# Editing a nanobody against an ELMO domain-containing protein

Target, an ELMO domain-containing protein from asterids: MDVSYDSTNSEHQAALRALWDSAFPGEELHDLISEQWKEMGWQGKDPSTDFRGGGFISLENLLYFSKNYPKSFQDLLLKREGNRSMWEYPFAVAGVNITFMLIQMLDLEAVKPQRLVGATFLKFLADNESAFDLLYCIAFKLMDHQWLSMRASYMDFNTVMKATRRQLEKELVLEDVKRLEDLPSYSLLIHY

Starting nanobody, numbered sequentially rather than by an antibody scheme: QVQLQESGGGLVQAGGSLRLSCAASGTTVSSNAMGWYRQAPGKERELVASINIDGSTIYADSVKGRFTISRDNAKNTVYLQMNSLKPEDTAVYYCAVSRTGSMMAETVVEYWGQGTQVTVSS

Structure prediction before any mutation:
Amino acid sequence: MDVSYDSTNSEHQAALRALWDSAFPGEELHDLISEQWKEMGWQGKDPSTDFRGGGFISLENLLYFSKNYPKSFQDLLLKREGNRSMWEYPFAVAGVNITFMLIQMLDLEAVKPQRLVGATFLKFLADNESAFDLLYCIAFKLMDHQWLSMRASYMDFNTVMKATRRQLEKELVLEDVKRLEDLPSYSLLIHY
Amino acid sequence: QVQLQESGGGLVQAGGSLRLSCAASGTTVSSNAMGWYRQAPGKERELVASINIDGSTIYADSVKGRFTISRDNAKNTVYLQMNSLKPEDTAVYYCAVSRTGSMMAETVVEYWGQGTQVTVSS
């Protein structure tokens, strides 16, 4: 069942503060509702509006990314690499969209997955409890890679998301992919 | 329980105008990101325009300058004003509500309307 952010839950509040601290070390977040959040690519002062509808998992995905792959996280947040347009995607909004793209691609809202991709992912999850978070990190790096290669602007975001899903589906069914680290796009995450 | 009802579609000559309406029930248009998508026969559904929870707007390049998205909070309705229509604008148009505060891709659409046909004759 999907969990929604609960503004009265102290653990949810702490998780949201931890996201800020990992993104901007040494910069104090003055309030959980603050103009400061726009620096991370949120659409307003209150990121909790993007975790409605069972979207709390996206906060967990971002926290995992920032903790386990901090250089890649910062490279994406700060847009350090590539020839980029004036109309770049907002980092945090993209992060939420990737969460829901993966949920749909893997058919996780269904009782049983009807696709090979979902069944393959369940095998990876059986061996790695962080499989969804790892796939999230790979997917985010892949999305950014495709954004650059397509010379995308803000208006192309839906097209880039579809291309990202299509590429992940192809990679997940390759015969020599036995674990998530075998995905070709995994190399984008580990700084090659 | 959330329902989105589109209206205002129809047949129009190239160069003409139409205004689509999306009346919402079970949700509040001022509290949600709302958008319009379209799907022409044999093509994938595409984002046409959206209005985010903070009031900012996004337009597809193919409609920028010709289409305007707006909302009327008192009527709980979202509009798409379509000017200078072209035959390639022919499609079924869908109203959509986002599960998040922005709508940049259909991956975050929570509810769809049933659609209204727009046909632009040459």

All structures and binding outcomes here are computer predictions, not measurements.

## Asp54Asn and Thr107Phe

This mutant ranks higher than the starting nanobody and becomes the parent sequence. In CDR3, Phe107 gives up threonine's hydrogen bond to target Asn97 but reaches beyond Met101 to Gln104, Met161, Lys162 and Arg165, whose long side chains suit an aromatic ring. In CDR2, Asn54 gains a hydrogen bond to the target's Gln43 backbone, so either edit could contribute.

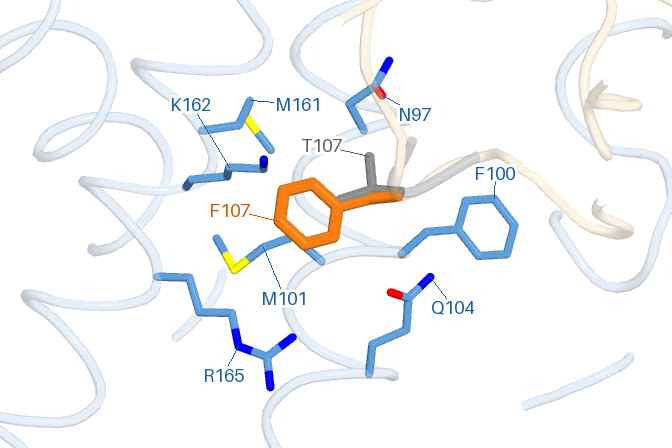
Thr107Phe near target Met101, Met161 and Arg165, with the old side chain gray, the new one orange and target residues blue. The close-ups each come from a single predicted structure, whose polar contacts are dashed; the discussion ignores those that don't recur across predictions.

## Met104Leu and Ala105Ser

The pair ranks better, and both edits are kept. Leu104 occupies the same hydrophobic patch as methionine, formed by target Pro90, Val93, Tyr154 and Phe157. Ser105 stays against Phe157 and Asn158 while adding side-chain and backbone hydrogen bonds to Asn97. These bonds may explain the gain, though neither edit is tested alone.

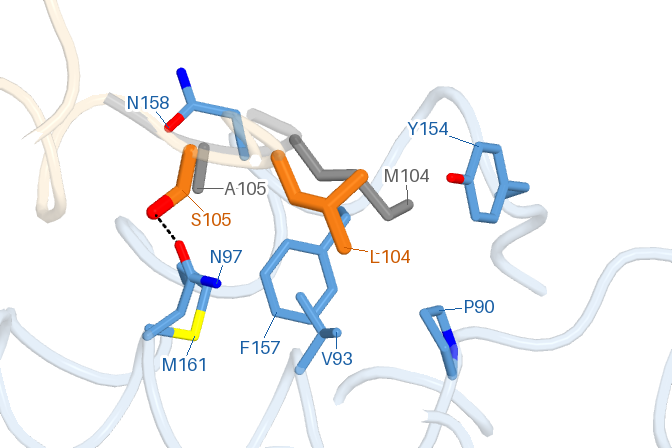
Met104Leu and Ala105Ser among target Val93, Asn97, Tyr154 and Phe157.

## Phe107Asp and Val108Ile

This mutant ranks far lower than the parent sequence and is dropped. Ile108 adds contact with target Val96, but the short, charged Asp107 no longer reaches Met161, Lys162 or Arg165. The binder's neighboring Ser105 and Glu106 each lose a hydrogen bond too, suggesting that the ring helps seat the loop.

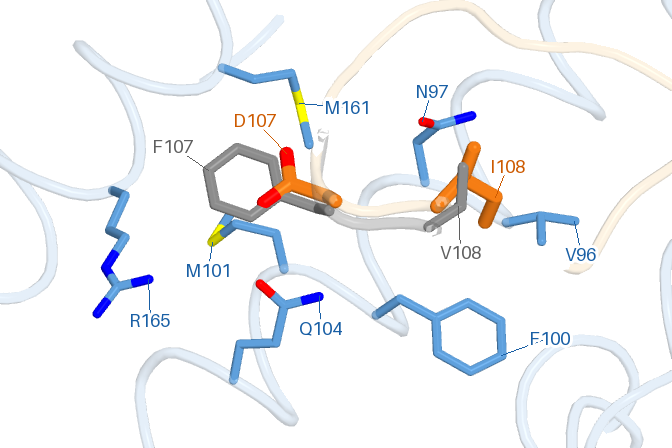
Phe107Asp and Val108Ile beside target Val96, Met101 and Met161.

## Phe107Gly

On its own, this edit ranks far worse, so phenylalanine stays. Glycine keeps only the backbone hydrogen bond to target Gln104, and binder Glu106 again loses a hydrogen bond to Asn158. The single change shows how much the predicted binding depends on this side chain.

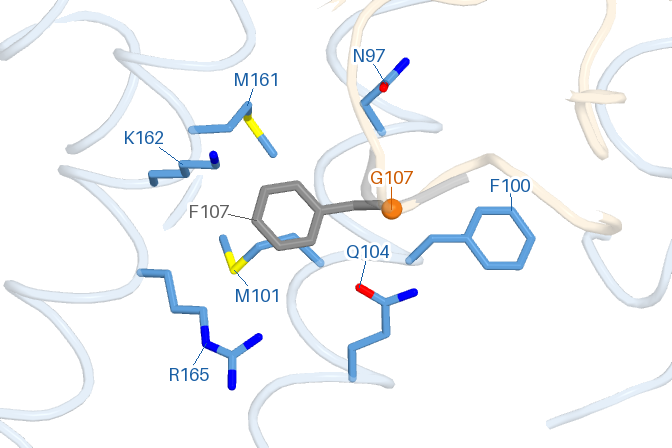
Phe107Gly facing target Met101, Gln104, Met161 and Arg165.

## Ser31His and Ile53Thr

The ranking is about level, and the parent sequence stands. Position 31 in CDR1 bonds to target Arg52 through its backbone, which histidine does as readily as serine. In CDR2, Thr53 exchanges isoleucine's contact with target Thr49 for a hydrogen bond to Gln43, apparently an even trade.

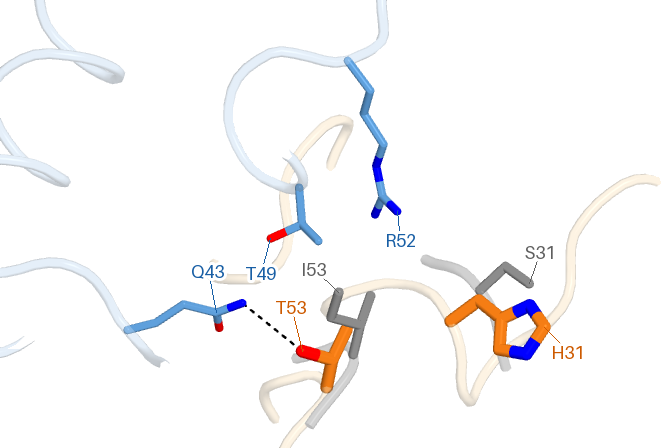
Ser31His and Ile53Thr near target Gln43, Thr49 and Arg52.

## Tyr59His and Ser105Leu

These edits rank far lower and are discarded. The mutant cannot be placed confidently on the target, so its contacts are unknown. Tyr59 only grazes target Met155 in the parent sequence, whereas Ser105 bonds to Asn97. Leucine lacks that hydroxyl and may be too bulky, but its effect is not isolated.

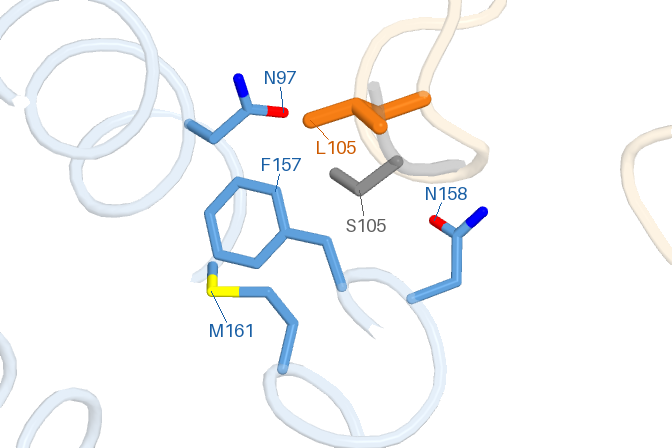
Ser105Leu by target Asn97, Phe157 and Asn158.

## Ile58Asn

Ranking higher, this mutant becomes the parent sequence. Asn58 in CDR2 lies against target Tyr154 and Met155, just as isoleucine does, so the local contacts do not explain the gain. Farther away, binder Arg99 and Thr100 pick up target Gly53 and Val96 while Gly101 loses a backbone bond to Thr49, hinting that CDR3 settles differently.

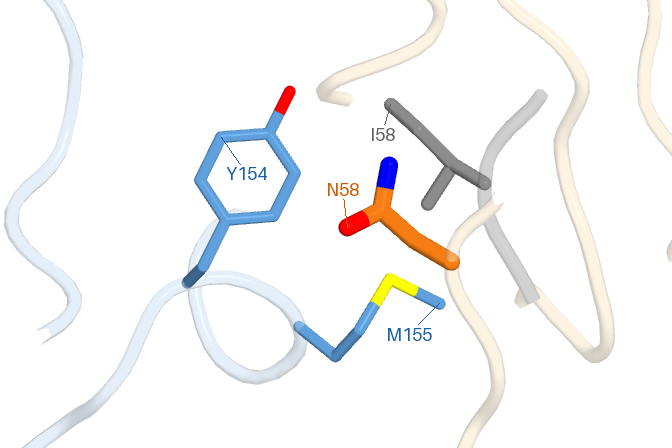
Ile58Asn against target Tyr154 and Met155.

## Asn58Thr

Threonine ranks worse, so asparagine remains. Thr58 touches target Met155 but loses Tyr154, and the CDR3 contact changes that came with asparagine reverse. Threonine and isoleucine both branch close to the backbone, so shape may matter more here than polarity alone.

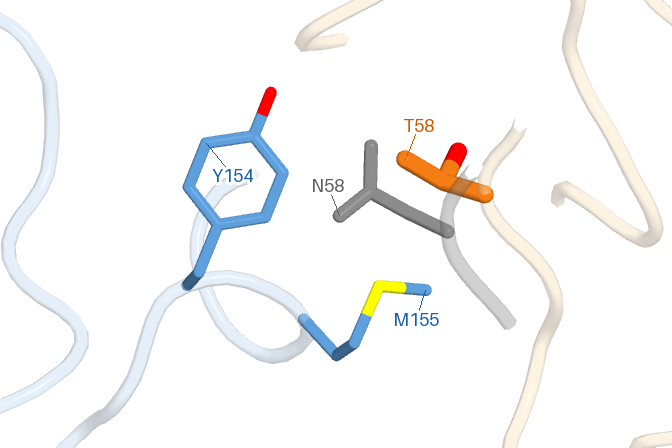
Asn58Thr next to target Tyr154 and Met155.

## Gly101Asn and Phe107Glu

The mutant ranks lower and is set aside. Asn101 keeps the backbone bond to target Asp50 and adds a hydrogen bond to Thr49. Glu107 touches Phe100 and Met101 but leaves Met161, Lys162 and Arg165, forming no salt bridge despite the positive charges nearby. Losing the ring's coverage is a likely cost.

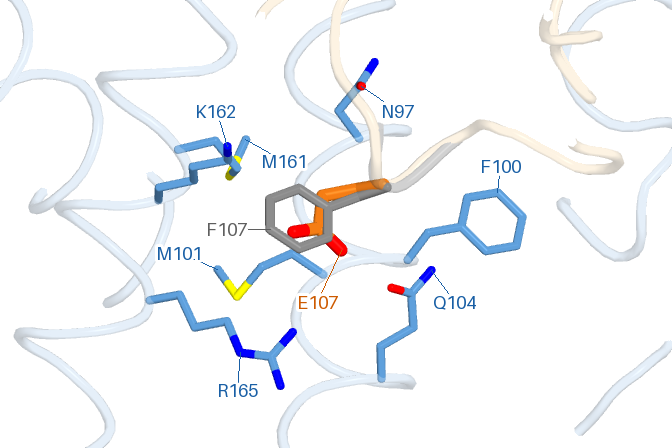
Phe107Glu amid target Phe100, Met101, Lys162 and Arg165.

## Glu106Asp

Shortening this acid ranks worse, and glutamate is retained. Asp106 keeps the salt bridge to target Lys162 and the backbone bond to Asn158, but loses its side-chain grip on Asn158. Despite new CDR2 contacts, framework Glu44 and Arg45 lose their links to target Arg166 and Lys162, respectively. Reach seems to matter alongside charge.

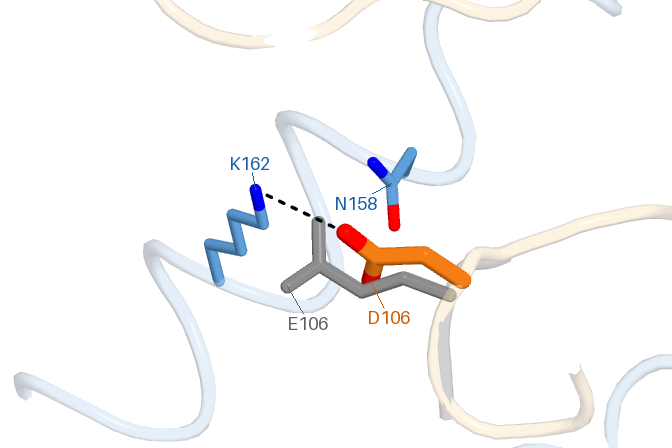
Glu106Asp with target Asn158 and Lys162.

## Leu104Phe and Phe107Leu

This exchange ranks far below the parent sequence and is not kept. Phe104 extends to target Tyr89 and Asn97, while Leu107 holds Met101 and Met161 but loses Lys162, Arg165 and the backbone bond to Gln104. The framework links of Glu44 to Arg166 and Arg45 to Lys162 also disappear. The two hydrophobic sites appear to need different shapes.

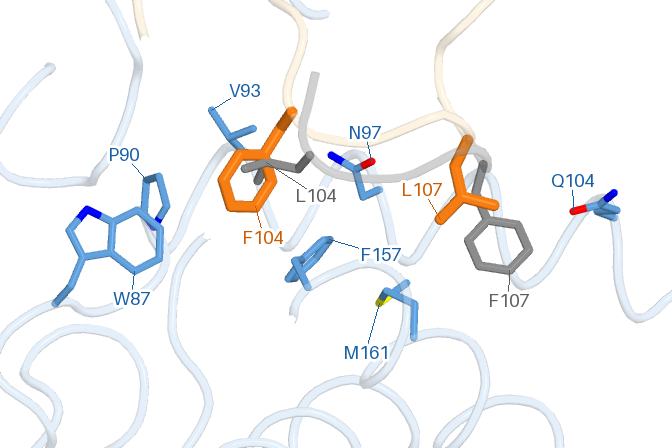
Leu104Phe and Phe107Leu near target Pro90, Val93, Phe157 and Met161.

## Asn58Leu and Ser105Pro

The pair ranks far worse and is dropped, with no reliable binding geometry to inspect. Proline removes the serine hydroxyl that bonds to target Asn97 and constrains the loop's backbone. That could be disruptive, although the leucine replacing Asn58 beside target Tyr154 may share responsibility.

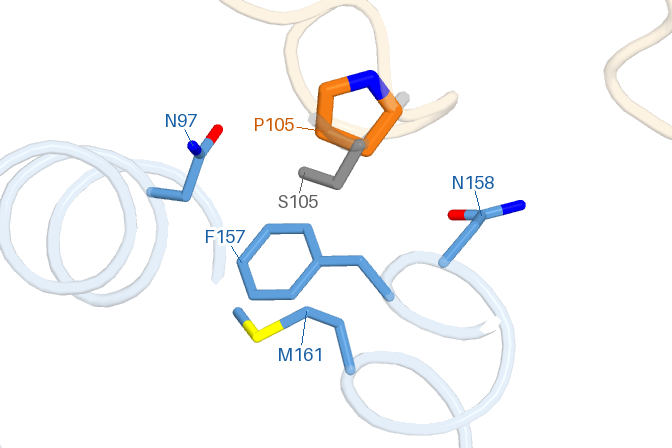
Ser105Pro beside target Asn97, Phe157 and Asn158.

## Ser31Ile and Asn32Leu

This mutant ranks much like the parent sequence, which stays in place. Ile31 makes no lasting contact, and Leu32 rests against target Arg52 instead of hydrogen-bonding to it. Binder Glu110 gains a salt bridge to that arginine, perhaps compensating. This edge of CDR1 seems tolerant.

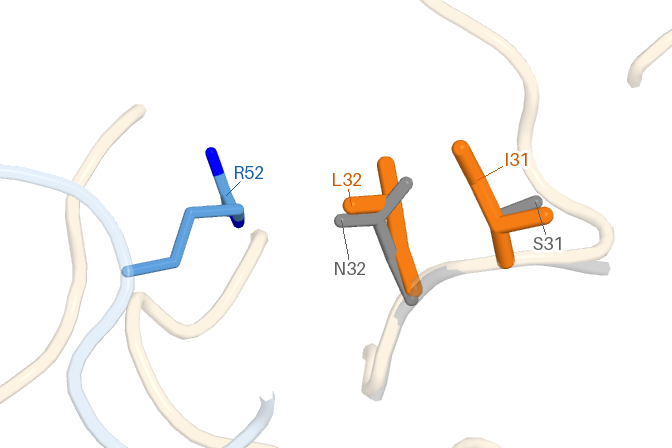
Ser31Ile and Asn32Leu around target Arg52.

## Gly101Ser and Val108Tyr

Together these rank far lower, and neither is carried forward. Ser101 adds a hydrogen bond to target Asp50, while Tyr108 leaves Asn97 for Val96, Phe100 and the Arg52 backbone. Binder Arg99 and Thr100 lose their contacts with Gly53 and Val96, so the larger side chains may crowd the loop despite their new bonds.

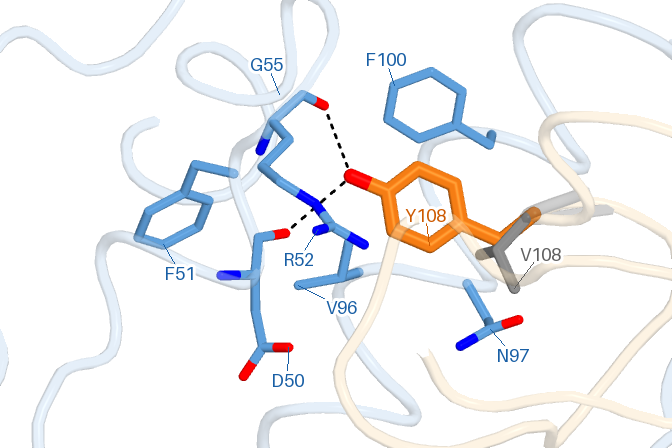
Val108Tyr near target Arg52, Val96, Asn97 and Phe100.

## Leu104Tyr and Glu110Ser

The mutant ranks worse, leaving the parent sequence unchanged. Tyr104 keeps target Pro90, Val93 and Phe157 but loses Tyr154, and binder Arg99 and Gly101 lose hydrogen bonds to Gly53 and Asp50. Glu110 only brushes the target and serine makes no stable contact, so the bulky tyrosine is the likelier cause.

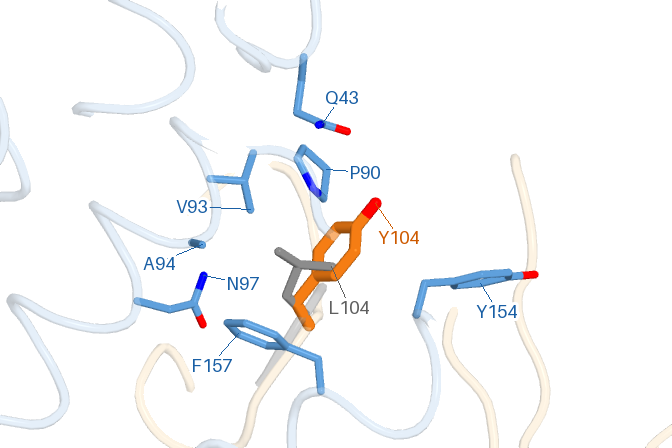
Leu104Tyr among target Pro90, Val93, Tyr154 and Phe157.

## Leu104Met and Ser105Gly

This combination ranks far worse and is discarded. The nanobody shifts on the target, leaving Met104 with only faint contact to Tyr154 and Phe157, and Gly105 with no bond to Asn97. Since methionine fills this patch in the starting nanobody, glycine's flexibility and missing side chain are the more plausible problem.

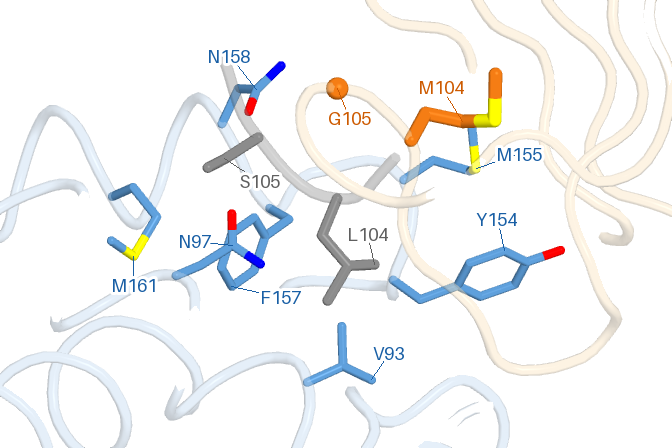
Leu104Met and Ser105Gly by target Asn97, Tyr154, Phe157 and Asn158.

## Asn54Asp and Val108Ala

The mutant ranks higher, and both edits are kept. Asn54 makes little contact in the parent sequence, whereas the restored aspartate hydrogen-bonds to target Gln43. Ala108 still touches Asn97, and binder Thr100 gains Val93 as Arg99 loses some contact with Gly53. Either the new bond or the reduced bulk could be helping.

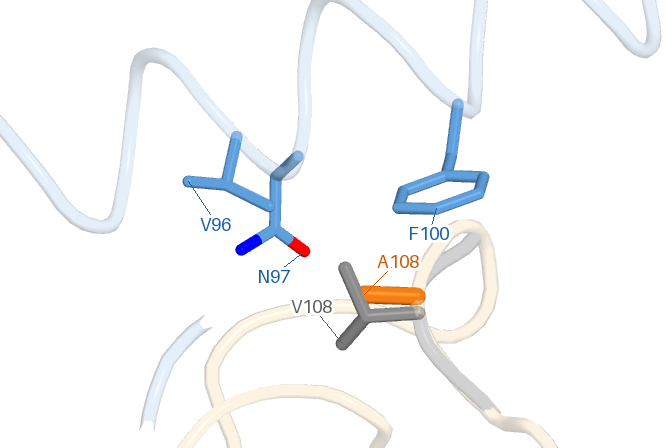
Val108Ala beside target Val96, Asn97 and Phe100.

## What this target wants from a binder

The last mutant is the best overall, ranking far above the starting nanobody with a confidently predicted interface. It carries Ile58Asn, Met104Leu, Ala105Ser, Thr107Phe and Val108Ala.

Final sequence: QVQLQESGGGLVQAGGSLRLSCAASGTTVSSNAMGWYRQAPGKERELVASINIDGSTNYADSVKGRFTISRDNAKNTVYLQMNSLKPEDTAVYYCAVSRTGSMLSEFAVEYWGQGTQVTVSS

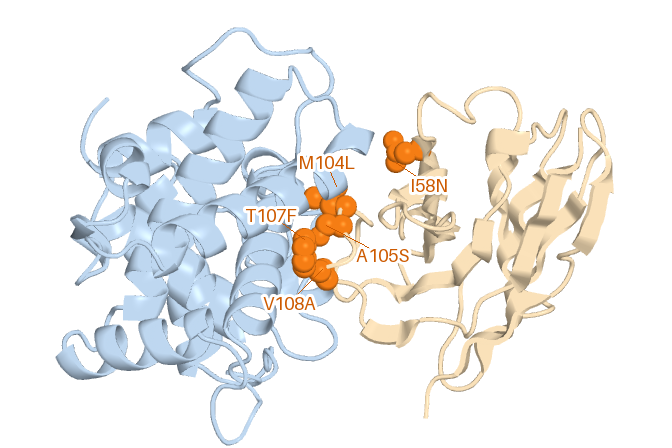
The final complex, with the target pale blue, the binder pale orange and side chains that differ from the start as orange spheres.

The predictions favor an interface centered on CDR3 positions 104 to 107. Leucine at 104 suits the target's Pro90, Val93, Tyr154 and Phe157 patch, and a small serine at 105 bonds to Asn97. Glutamate at 106 reaches both Asn158 and Lys162, while phenylalanine at 107 spans Met101, Met161, Lys162 and Arg165. Single edits most directly support Glu106, Phe107 and, in CDR2, Asn58.

Around this core, the favored design keeps binder positions 101 and 108 small, uses Asp54 to bond with target Gln43, and retains framework Glu44 and Arg45 beside target Lys162 and Arg166. CDR1 positions 31 and 32 look more forgiving.

The predictions argue against replacing Phe107 with smaller or acidic residues, shortening Glu106, or placing threonine at 58. On the less certain evidence of paired edits, they also disfavor aromatic rings at 104 or 108 and leucine, proline or glycine at 105. Added contacts seem to help only when the rest of the loop stays well seated.